Biochemist: The target is the Runt domain of human Runt-related transcription factor 3: SMVDVLADHAGELVRTDSPNFLCSVLPSHWRCNKTLPVAFKVVALGDVPDGTVVTVMAGNDENYSAELRNASAVMKNQVARFNDLRFVGRSGRGKSFTLTITVFTNPTQVATYHRAIKVTVDGPREPRR

The starting antibody Fv, numbered sequentially along each chain, is: VH: QVQLVQSGAEVKKPGASVKVSCKASGYSFSFADFHWVRQAPGQGLEWMGRILPVIAFTKYAPRLQDRVTMTRDTSTSTVYMELSSLRSEDTAVYYCAREAWDDSPSDYEEFYWGQGTTVTVSS VL: DVVMTQSPLSLPVTLGQPASISCKSSQSLVDGLGDNWLNWFQQRPGQSPRRLIYKVSNRDSGVPDRFSGSGSGTDFTLKISRVEAEDVGVYYCMQDLRSPYTFGQGTRLEIK

Structure prediction before any mutation:
């Protein structure tokens, strides 16, 4: 079940608002246009044909449609892996992006990862010395 | 280092079942895509199906779907292929193969094969 | 099912000379983002297969640069620029875009 998968993969996967999709946990705070520490993945719990396009959009009150890089992937064996997804647009002081994941089945499916990531010019603060 | 180690050779009679194991070591097991491919003597390769361990999602070749079951055991990093109602034409070497990506965002893909398991079906 | 057809099925080659293997699919292997899902495998005598090329032209780690792949849509080619003794074996193309995944019949490369 989804509960069992999430329990087994805490820290790796998080639920979306859709019962049909999980996705990678993102860092809570990241530097703009920086390579993520691990590839962003979308996992389909229901059957999605191989070759189905999957896209990500990021936005919030401050920046409704943030510039992303490499925000498209293809589903294969229930996983869409995003090759070097980057957040170029910044989320705004004290704010995080919400991600919209679009899976181009017929009909199209949408999943939302709320308050996923804060993106700033400087990124997260280094630990004090 | 990544290794796929399969269970040993089997001799079966027609009508029996066989269950072949494939133990993976090295990288993460759960997000790897595991395939089973067989090769009859002197013949080419035939894809049998795949399993994604994280959600135990399977897809089988239609010609085999009534007779094949693929499962996994996450605690031992092992996938299994069971083929029932064996016939002499099921005599083959059965390979598991693992398609996996490293953890880097550069999406580097690796593809490894097990050593093969010979299954002989004879009266 | 997508049918994968290789030619030639037997390929005797003189050491040091080039070799070329054709693979044709009965359906387009192009995904929604424009990538072609065509792979090449090598099986040396008595060994498990080994992937050489994925997505038409990308060499796997440790594969010599004398191996190259090209093509798109339904027509694909594997080339070996200078055949060496270790290249003896059977070469298979394989598509992994549409289930069931399917292999070509194989091309047996031999040194003459």
């Amino acid at each position: 079940s989804m509960v069992d998968v999430l329990a087994d993969h805490a820290g790796e996967l998080v639920r979306t608002d859709s019962p049909n999709f999980l996705c990678s946990v993102l860092p809570s705070h990241w530097r703009c246009n920086k390579t993520l520490p691990v590839a962003f993945k979308v996992v389909a719990l229901g059957d999605v044909p191989d070759g189905t396009v999957v896209t990500v959009m990021a936005g919030n009150d401050e920046n409704y449609s943030a510039e992303l890089r490499n925000a498209s992937a293809v589903m294969k064996n229930q996983v869409a892996r995003f090759n070097d997804l980057r957040f170029v647009g910044r989320s705004g002081r004290g704010k995080s992006f919400t991600l919209t994941i679009t899976v181009f089945t017929n009909p199209t499916q949408v999943a939302t990862y709320h308050r996923a990531i804060k993106v700033t010019v400087d990124g997260p603060r280094e630990p004090r010395r | 280092q990544v290794q796929l180690v399969q269970s040993g050779a089997e001799v079966k009679k027609p009508g029996a079942s066989v269950k072949v194991s494939c133990k993976a070591s090295g990288y993460s097991f759960s997000f790897a895509d595991f395939h089973w491919v067989r090769q009859a003597p002197g013949q080419g390769l035939e894809w049998m199906g795949r399993i994604l361990p994280v959600i135990a999602f399977t897809k089988y070749a239609p010609r085999l779907q009534d007779r094949v079951t693929m499962t996994r055991d996450t605690s031992t990093s092992t996938v299994y292929m069971e083929l029932s109602s064996l016939r002499s034409e099921d005599t083959a070497v059965y390979y598991c193969a693992r398609e996996a990506w490293d953890d880097s965002p550069s999406d580097y893909e690796e593809f490894y094969w097990g050593q093969g398991t010979t299954v002989t079906v004879s009266s | 099912d997508v049918v994968m057809t290789q030619s030639p099925l037997s390929l005797p080659v003189t050491l040091g000379q080039p070799a070329s293997i054709s693979c044709k699919s009965s359906q387009s292997l192009v995904d929604g983002l424009g990538d072609n899902w065509l792979n090449w495998f090598q099986q040396r005598p008595g060994q498990s297969p080994r992937r050489l090329i994925y997505k038409v032209s990308n060499r796997d780690s440790g594969v010599p640069d004398r191996f190259s792949g090209s093509g798109s849509g339904t027509d694909f080619t594997l080339k070996i620029s200078r055949v060496e003794a270790e290249d003896v074996g059977v070469y298979y193309c394989m598509q992994d875009l549409r289930s069931p995944y399917t292999f070509g019949q194989g091309t047996r490369l031999e040194i003459k």

Structural biologist: All structures and binding effects here are predictions, not experimental findings.

Biochemist: Is VH Leu52Phe + Trp101Glu + Asp102Ser + VL Leu29Val worth synthesizing for tighter binding?

Structural biologist: No, it is predicted to bind slightly worse than the starting Fv, our template. VH Glu101 adds a salt bridge to target Arg81, and VH Ser102 a backbone hydrogen bond. However, the bulkier VH Phe52 loses target Asn77 while keeping Gln78 and Val79.

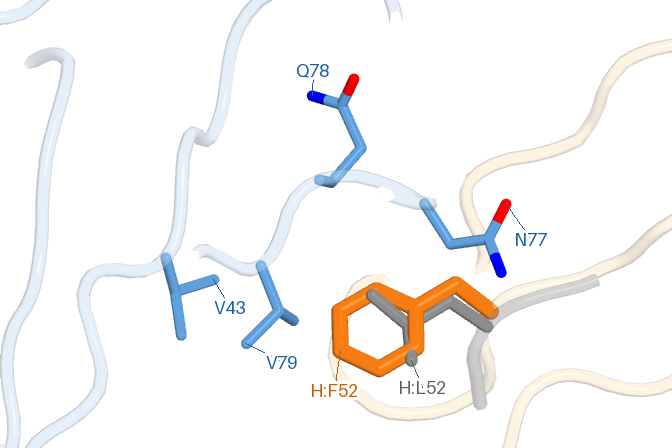
VH Leu52Phe near target Asn77, Gln78 and Val79, with the old side chain gray, the new one orange and target residues blue. Here and below, any dashes link polar atoms that lie close in one sampled model; a bond that most other predictions lack is treated as absent in the text.

Biochemist: How does VH Ser106Glu + Asp107Gln + VL Asp31Leu affect the bound state?

Structural biologist: Its computed stability is essentially unaltered. VH Gln107 gives up the salt bridge to target Arg81, and VH Glu106 approaches the like-charged target Asp84. New backbone hydrogen bonds to target Ala39 and Gly51 may compensate.

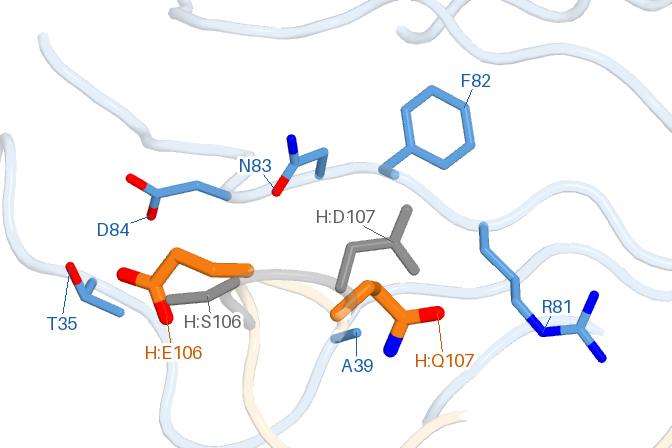
VH Ser106Glu + Asp107Gln near target Arg81, Asn83 and Asp84.

Biochemist: How does VH Asp33Leu + Pro105Tyr + VL Asp31Trp stack up against the template?

Structural biologist: Far behind on predicted binding. Both aromatic replacements find hydrogen bonds to the target backbone, but VH Leu33 cannot hydrogen-bond to target Asn77, and VL Trp31 leaves target Val74. Placing a hydrocarbon against that asparagine may be costly, though this mutant cannot isolate the effect.

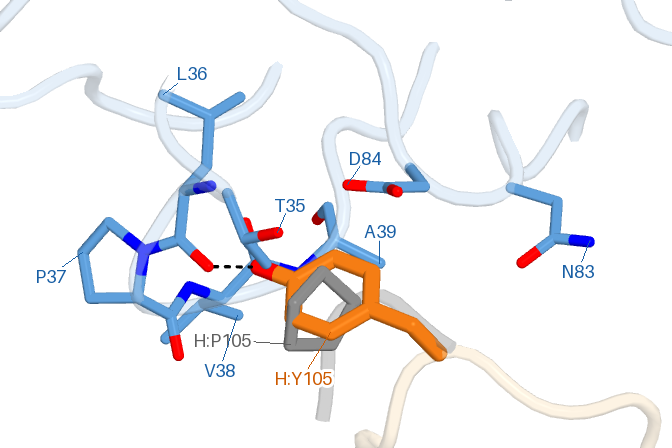
VH Pro105Tyr near target Thr35, Leu36, Val38, Ala39 and Asp84.

Biochemist: Should I expect VL Gly32Leu to boost binding?

Structural biologist: No, expect a decline. In CDR-L1, leucine rests against target Val53, which glycine only grazes, while VL Asp31 loses target Val74 and VL Tyr101 loses target Lys76. The loop may accommodate a long side chain poorly.

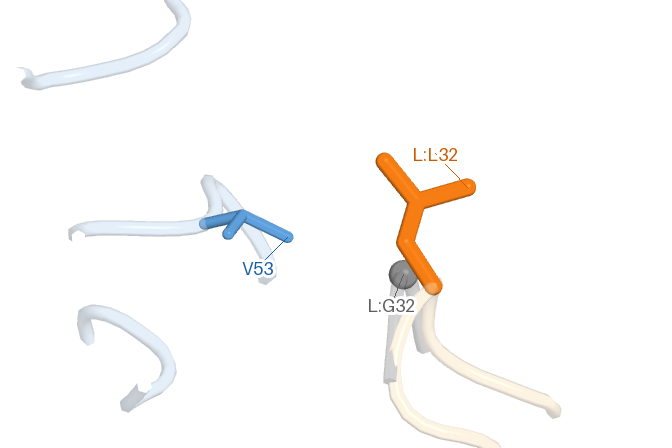
VL Gly32Leu beside target Val53.

Biochemist: What is the net effect of VH Val54His + Phe57Tyr + Pro105Ala + Asp107Asn?

Structural biologist: A net loss in modelled binding. The two CDR-H2 replacements add hydrogen bonds to target His9 and Asp47. In CDR-H3, however, VH Ala105 loses the backbone bond to target Asp84, and neutral VH Asn107 cannot form the salt bridge to target Arg81.

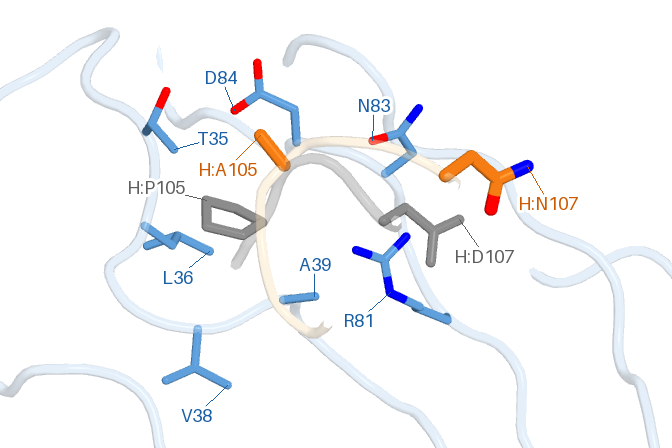
VH Pro105Ala + Asp107Asn near target Thr35, Arg81 and Asp84.

Biochemist: Does VH Phe31Gln + Val54Gln + Lys59His + Asp107Leu strengthen or weaken binding?

Structural biologist: It is predicted to weaken it. VH Gln31 trades aromatic packing against target Leu13 and Lys41 for a hydrogen bond to that lysine. Salt bridges to target Asp47, Asp50 and Arg81 also vanish, and the new contacts apparently fall short of replacing them.

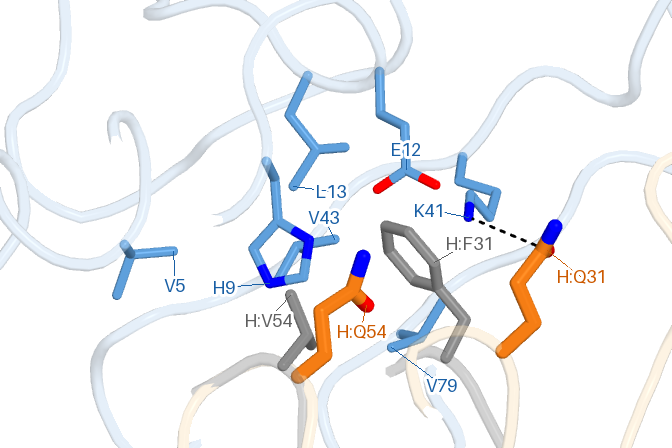
VH Phe31Gln + Val54Gln near target His9, Leu13 and Lys41.

Biochemist: Is VH Ser30Tyr + Ser104Glu + Pro105Met worth making for tighter binding?

Structural biologist: No, it is expected to bind worse. VH Tyr30 reaches target His9 and Glu12, but neither CDR-H3 replacement holds a lasting contact, so the proline's interactions with target Thr35, Leu36 and Asp84 disappear.

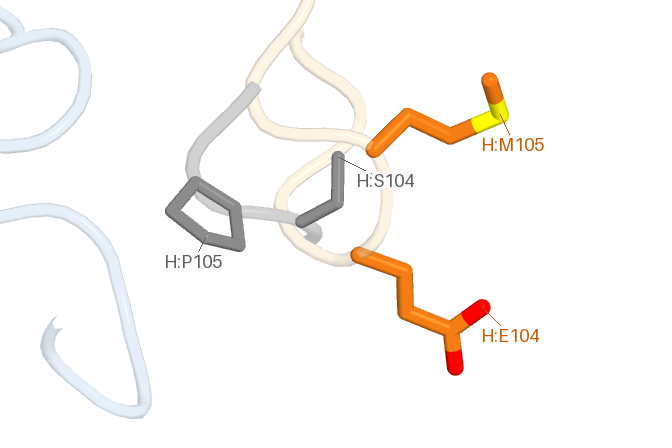
VH Ser104Glu + Pro105Met, with the template overlaid on the new pose and no target residue close enough to draw.

Biochemist: What does VH Ile55Trp + Phe57Lys + VL Asp31Ile + Leu33Trp do to the bound state?

Structural biologist: It is predicted to be greatly destabilised, with no reliable pose from which to read contacts. In the template, VH Ile55 nestles against target Val5, Val43 and Leu45, and VL Leu33 against target Val53 and Val74. Tryptophan may be too large for one or both sites.

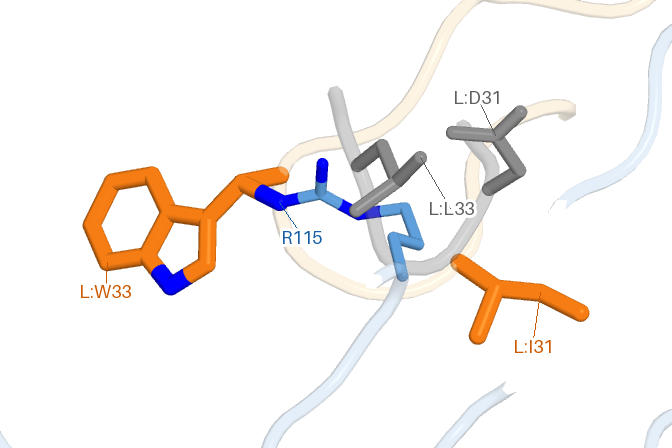
VL Asp31Ile + Leu33Trp and target Arg115, with the template overlaid on the new pose.

Biochemist: How does VH Phe57Asn + Asp103Glu + VL Gly32Gln + Leu33His compare with the template?

Structural biologist: Slightly behind in the predictions. VH Asn57 loses the ring's contact with target Asp47, and VL His33 keeps only target Val74 from the leucine's patch. New hydrogen bonds from VL Gln32 to the target backbone may soften the loss.

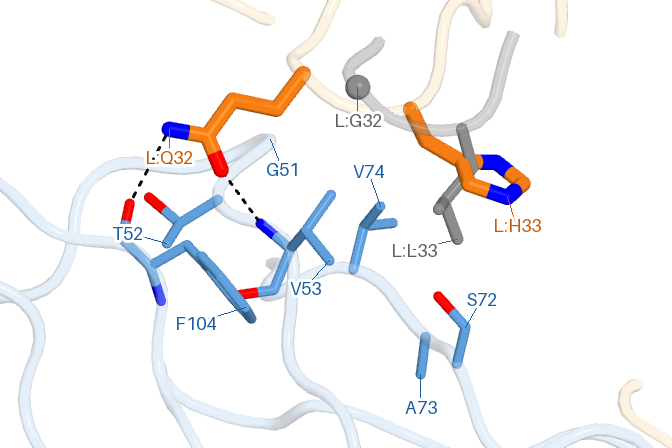
VL Gly32Gln + Leu33His near target Gly51, Val53 and Val74.

Biochemist: Should I expect a boost from VH Ser30Gln + Asp33Gln + Ile55Asp + VL Asp31Glu?

Structural biologist: No, expect a steep decline. The pose is too uncertain to assign contacts. One plausible cause is VH Asp55, which would bring a charge into the hydrophobic patch that isoleucine occupies.

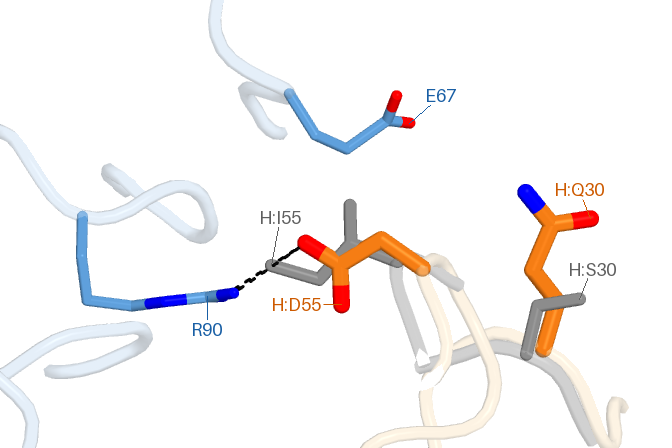
VH Ser30Gln + Ile55Asp and target Glu67 and Arg90, with the template overlaid on the new pose.

Biochemist: What is the net result of VH Leu52Thr + Pro105Val + Asp107Lys?

Structural biologist: No appreciable change in predicted binding. VH Thr52 swaps packing for a hydrogen bond to the backbone of target Asn77. Both CDR-H3 replacements disengage, suggesting that the salt bridge to target Arg81 is dispensable here.

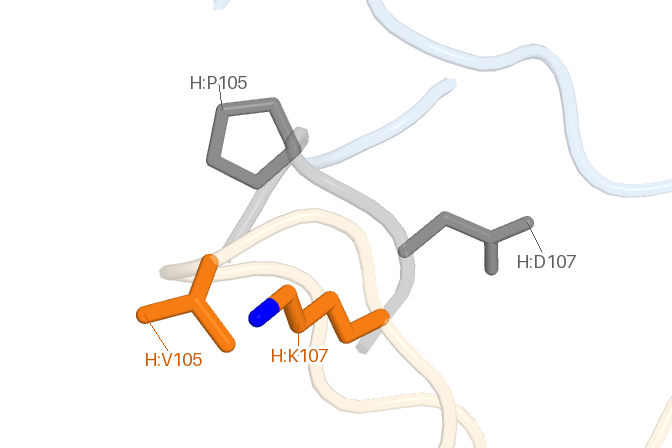
VH Pro105Val + Asp107Lys, with the template overlaid on the new pose and no target residue within drawing range.

Biochemist: Does VH Asp33Thr strengthen or weaken binding?

Structural biologist: It is predicted to strengthen it, and this mutant becomes the template. Both residues touch and hydrogen-bond to target Asn77, so the contacts do not explain the gain. Perhaps threonine keeps the bond without the cost of stripping water from a charge.

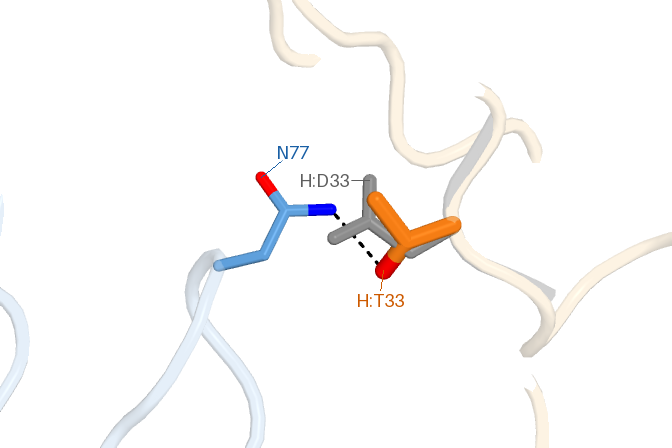
VH Asp33Thr beside target Asn77.

Biochemist: Is VL Asp31Tyr + Gly32Phe + Leu33Trp worth synthesizing for affinity?

Structural biologist: No, its computed binding is worse. VL Tyr31 retains target Val74, but VL Phe32 finds no stable partner, and VL Trp33 keeps only target Val53, losing Ser72, Ala73 and Val74. Leucine seems to fit that strand better.

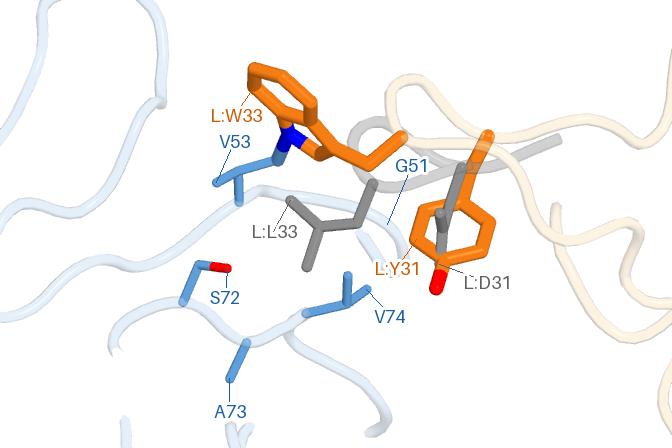
VL Asp31Tyr + Leu33Trp near target Val53, Ser72, Ala73 and Val74.

Biochemist: How would you characterise the impact of VH Thr33Ser + Pro53Ile + Ile55Val + Asp102Ser?

Structural biologist: The modelled bound state is destabilised. VH Ser33 preserves the bond to target Asn77, but the shorter VH Val55 no longer reaches target Val43 or Gln78. Removing VH Pro53, which makes no lasting target contact, might also loosen CDR-H2.

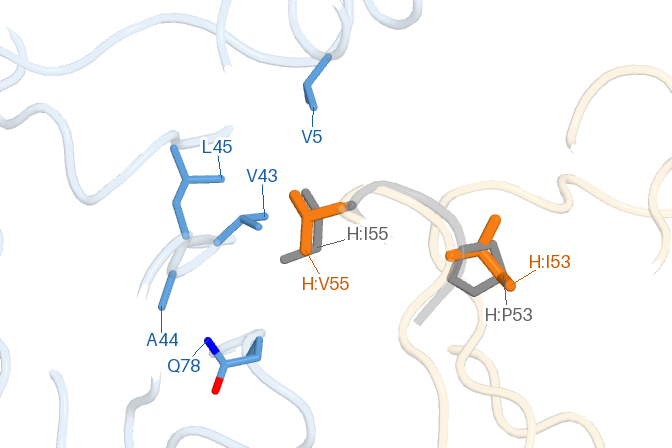
VH Pro53Ile + Ile55Val near target Val5, Val43, Leu45 and Gln78.

Biochemist: Where does VL Gly32Pro stand against the template?

Structural biologist: Roughly level in predicted binding, so the template stays. Proline gains contact with target Val53, while VL Asp31 loses target Val74 and VH Ile55 loses target Gln78, possibly an even exchange.

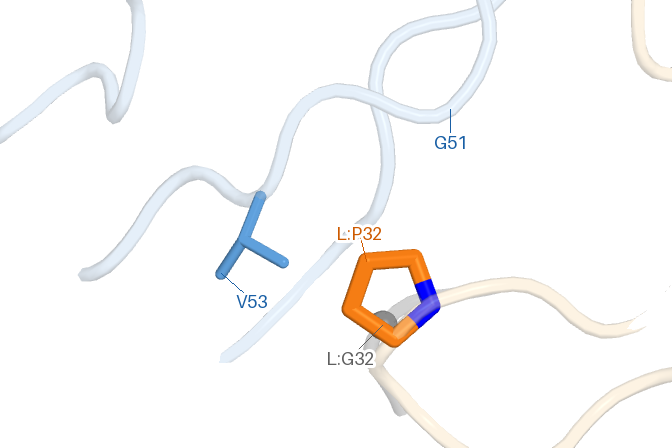
VL Gly32Pro near target Gly51 and Val53.

Biochemist: Should I expect VH Phe31Trp + Val54Leu + Ser106Gly to boost binding?

Structural biologist: Yes, a boost is expected, and this becomes the template. VH Trp31 keeps target Leu13 and Lys41, adds Val43 and Val79, and hydrogen-bonds to Glu12. VH Leu54 extends from target His9 to Val5, Leu13 and Val43, while VH Gly106 drops a backbone bond to target Arg81. Fuller hydrophobic coverage probably helps, though no replacement is tested alone.

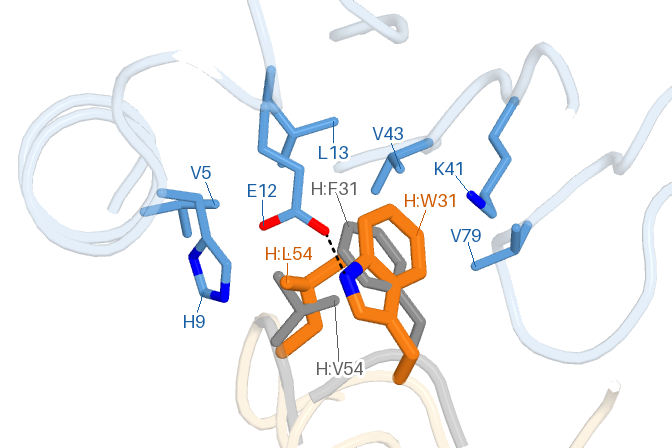
VH Phe31Trp + Val54Leu near target Val5, Glu12, Leu13 and Val43.

Biochemist: What is the net effect of VH Ala100Leu + Asp102Ser + VL Leu29Val + Gly32Pro?

Structural biologist: A slight predicted gain, and all four enter the template. VL Pro32 meets target Val53, VH Ser102 keeps the backbone bond to target Arg81, and the other two lack persistent contacts. Nearby, VH Asp103 gains target Val38 and Ala39, perhaps through subtle loop reshaping.

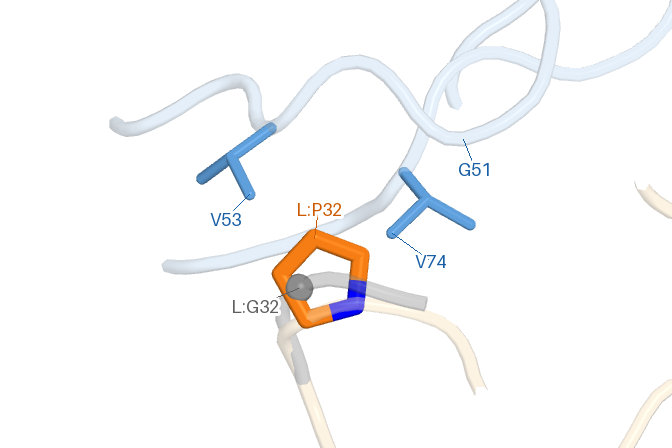
VL Gly32Pro near target Gly51, Val53 and Val74.

Biochemist: Does VH Arg50Asn + Trp101Val + VL Leu33Thr strengthen or weaken binding?

Structural biologist: Neither; predicted binding stays about the same. VH Asn50 still bonds to target Asn77 but loses the salt bridge to target Asp50, which VH Lys59 takes over by leaving target Asp47. VL Thr33 sheds most of the leucine's packing, while VH Val101 settles against target Arg81.

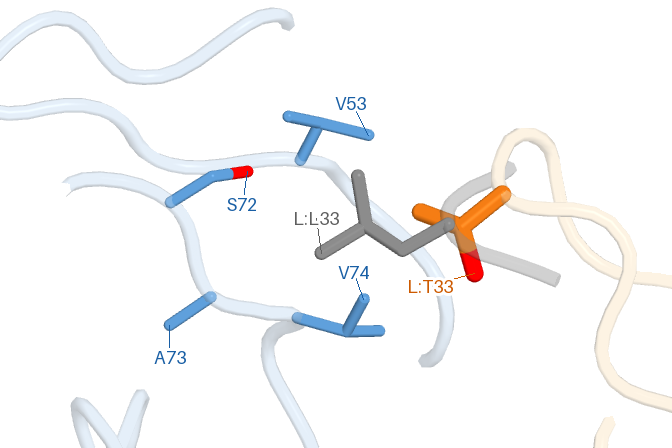
VL Leu33Thr near target Val53, Ser72, Ala73 and Val74.

Biochemist: Which design is best overall?

Structural biologist: The one carrying VH Phe31Trp + Asp33Thr + Val54Leu + Ala100Leu + Asp102Ser + Ser106Gly + VL Leu29Val + Gly32Pro. It has a confidently modelled interface and far better predicted binding than the start: VH: QVQLVQSGAEVKKPGASVKVSCKASGYSFSWATFHWVRQAPGQGLEWMGRILPLIAFTKYAPRLQDRVTMTRDTSTSTVYMELSSLRSEDTAVYYCARELWSDSPGDYEEFYWGQGTTVTVSS VL: DVVMTQSPLSLPVTLGQPASISCKSSQSVVDPLGDNWLNWFQQRPGQSPRRLIYKVSNRDSGVPDRFSGSGSGTDFTLKISRVEAEDVGVYYCMQDLRSPYTFGQGTRLEIK

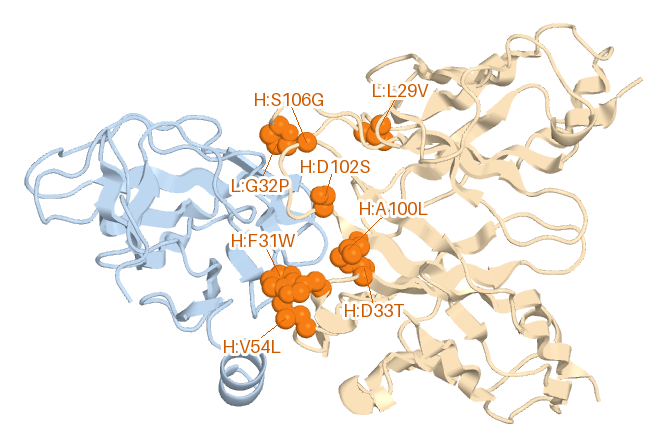
The final complex, with the target pale blue, the binder pale orange and side chains that differ from the start as orange spheres.

Biochemist: What does this target want from a binder?

Structural biologist: The predictions favor broad hydrophobic coverage of target Val5, Leu13, Val43 and Leu45, supplied by aromatic VH Trp31 and aliphatic VH Leu54 and Ile55. Target Asn77 suits a small, neutral hydrogen-bonding partner, VH Thr33, the only gain traced to a single replacement.

Complementary charges complete the site: VH Arg50 and Lys59 face target Asp50 and Asp47, while VH Glu99 and VL Asp96 hold target Lys76. VL Pro32 and Leu33 cover the surface around target Val53, and CDR-H3 offers backbone hydrogen bonds to target Ala39, Arg81 and Asn83.

The predictions disfavor leucine at VL position 32. They also disfavor mutants that charge, enlarge or shorten VH Ile55, remove hydrogen bonding at VH position 33, or load CDR-L1 with aromatics, although those changes always come with others.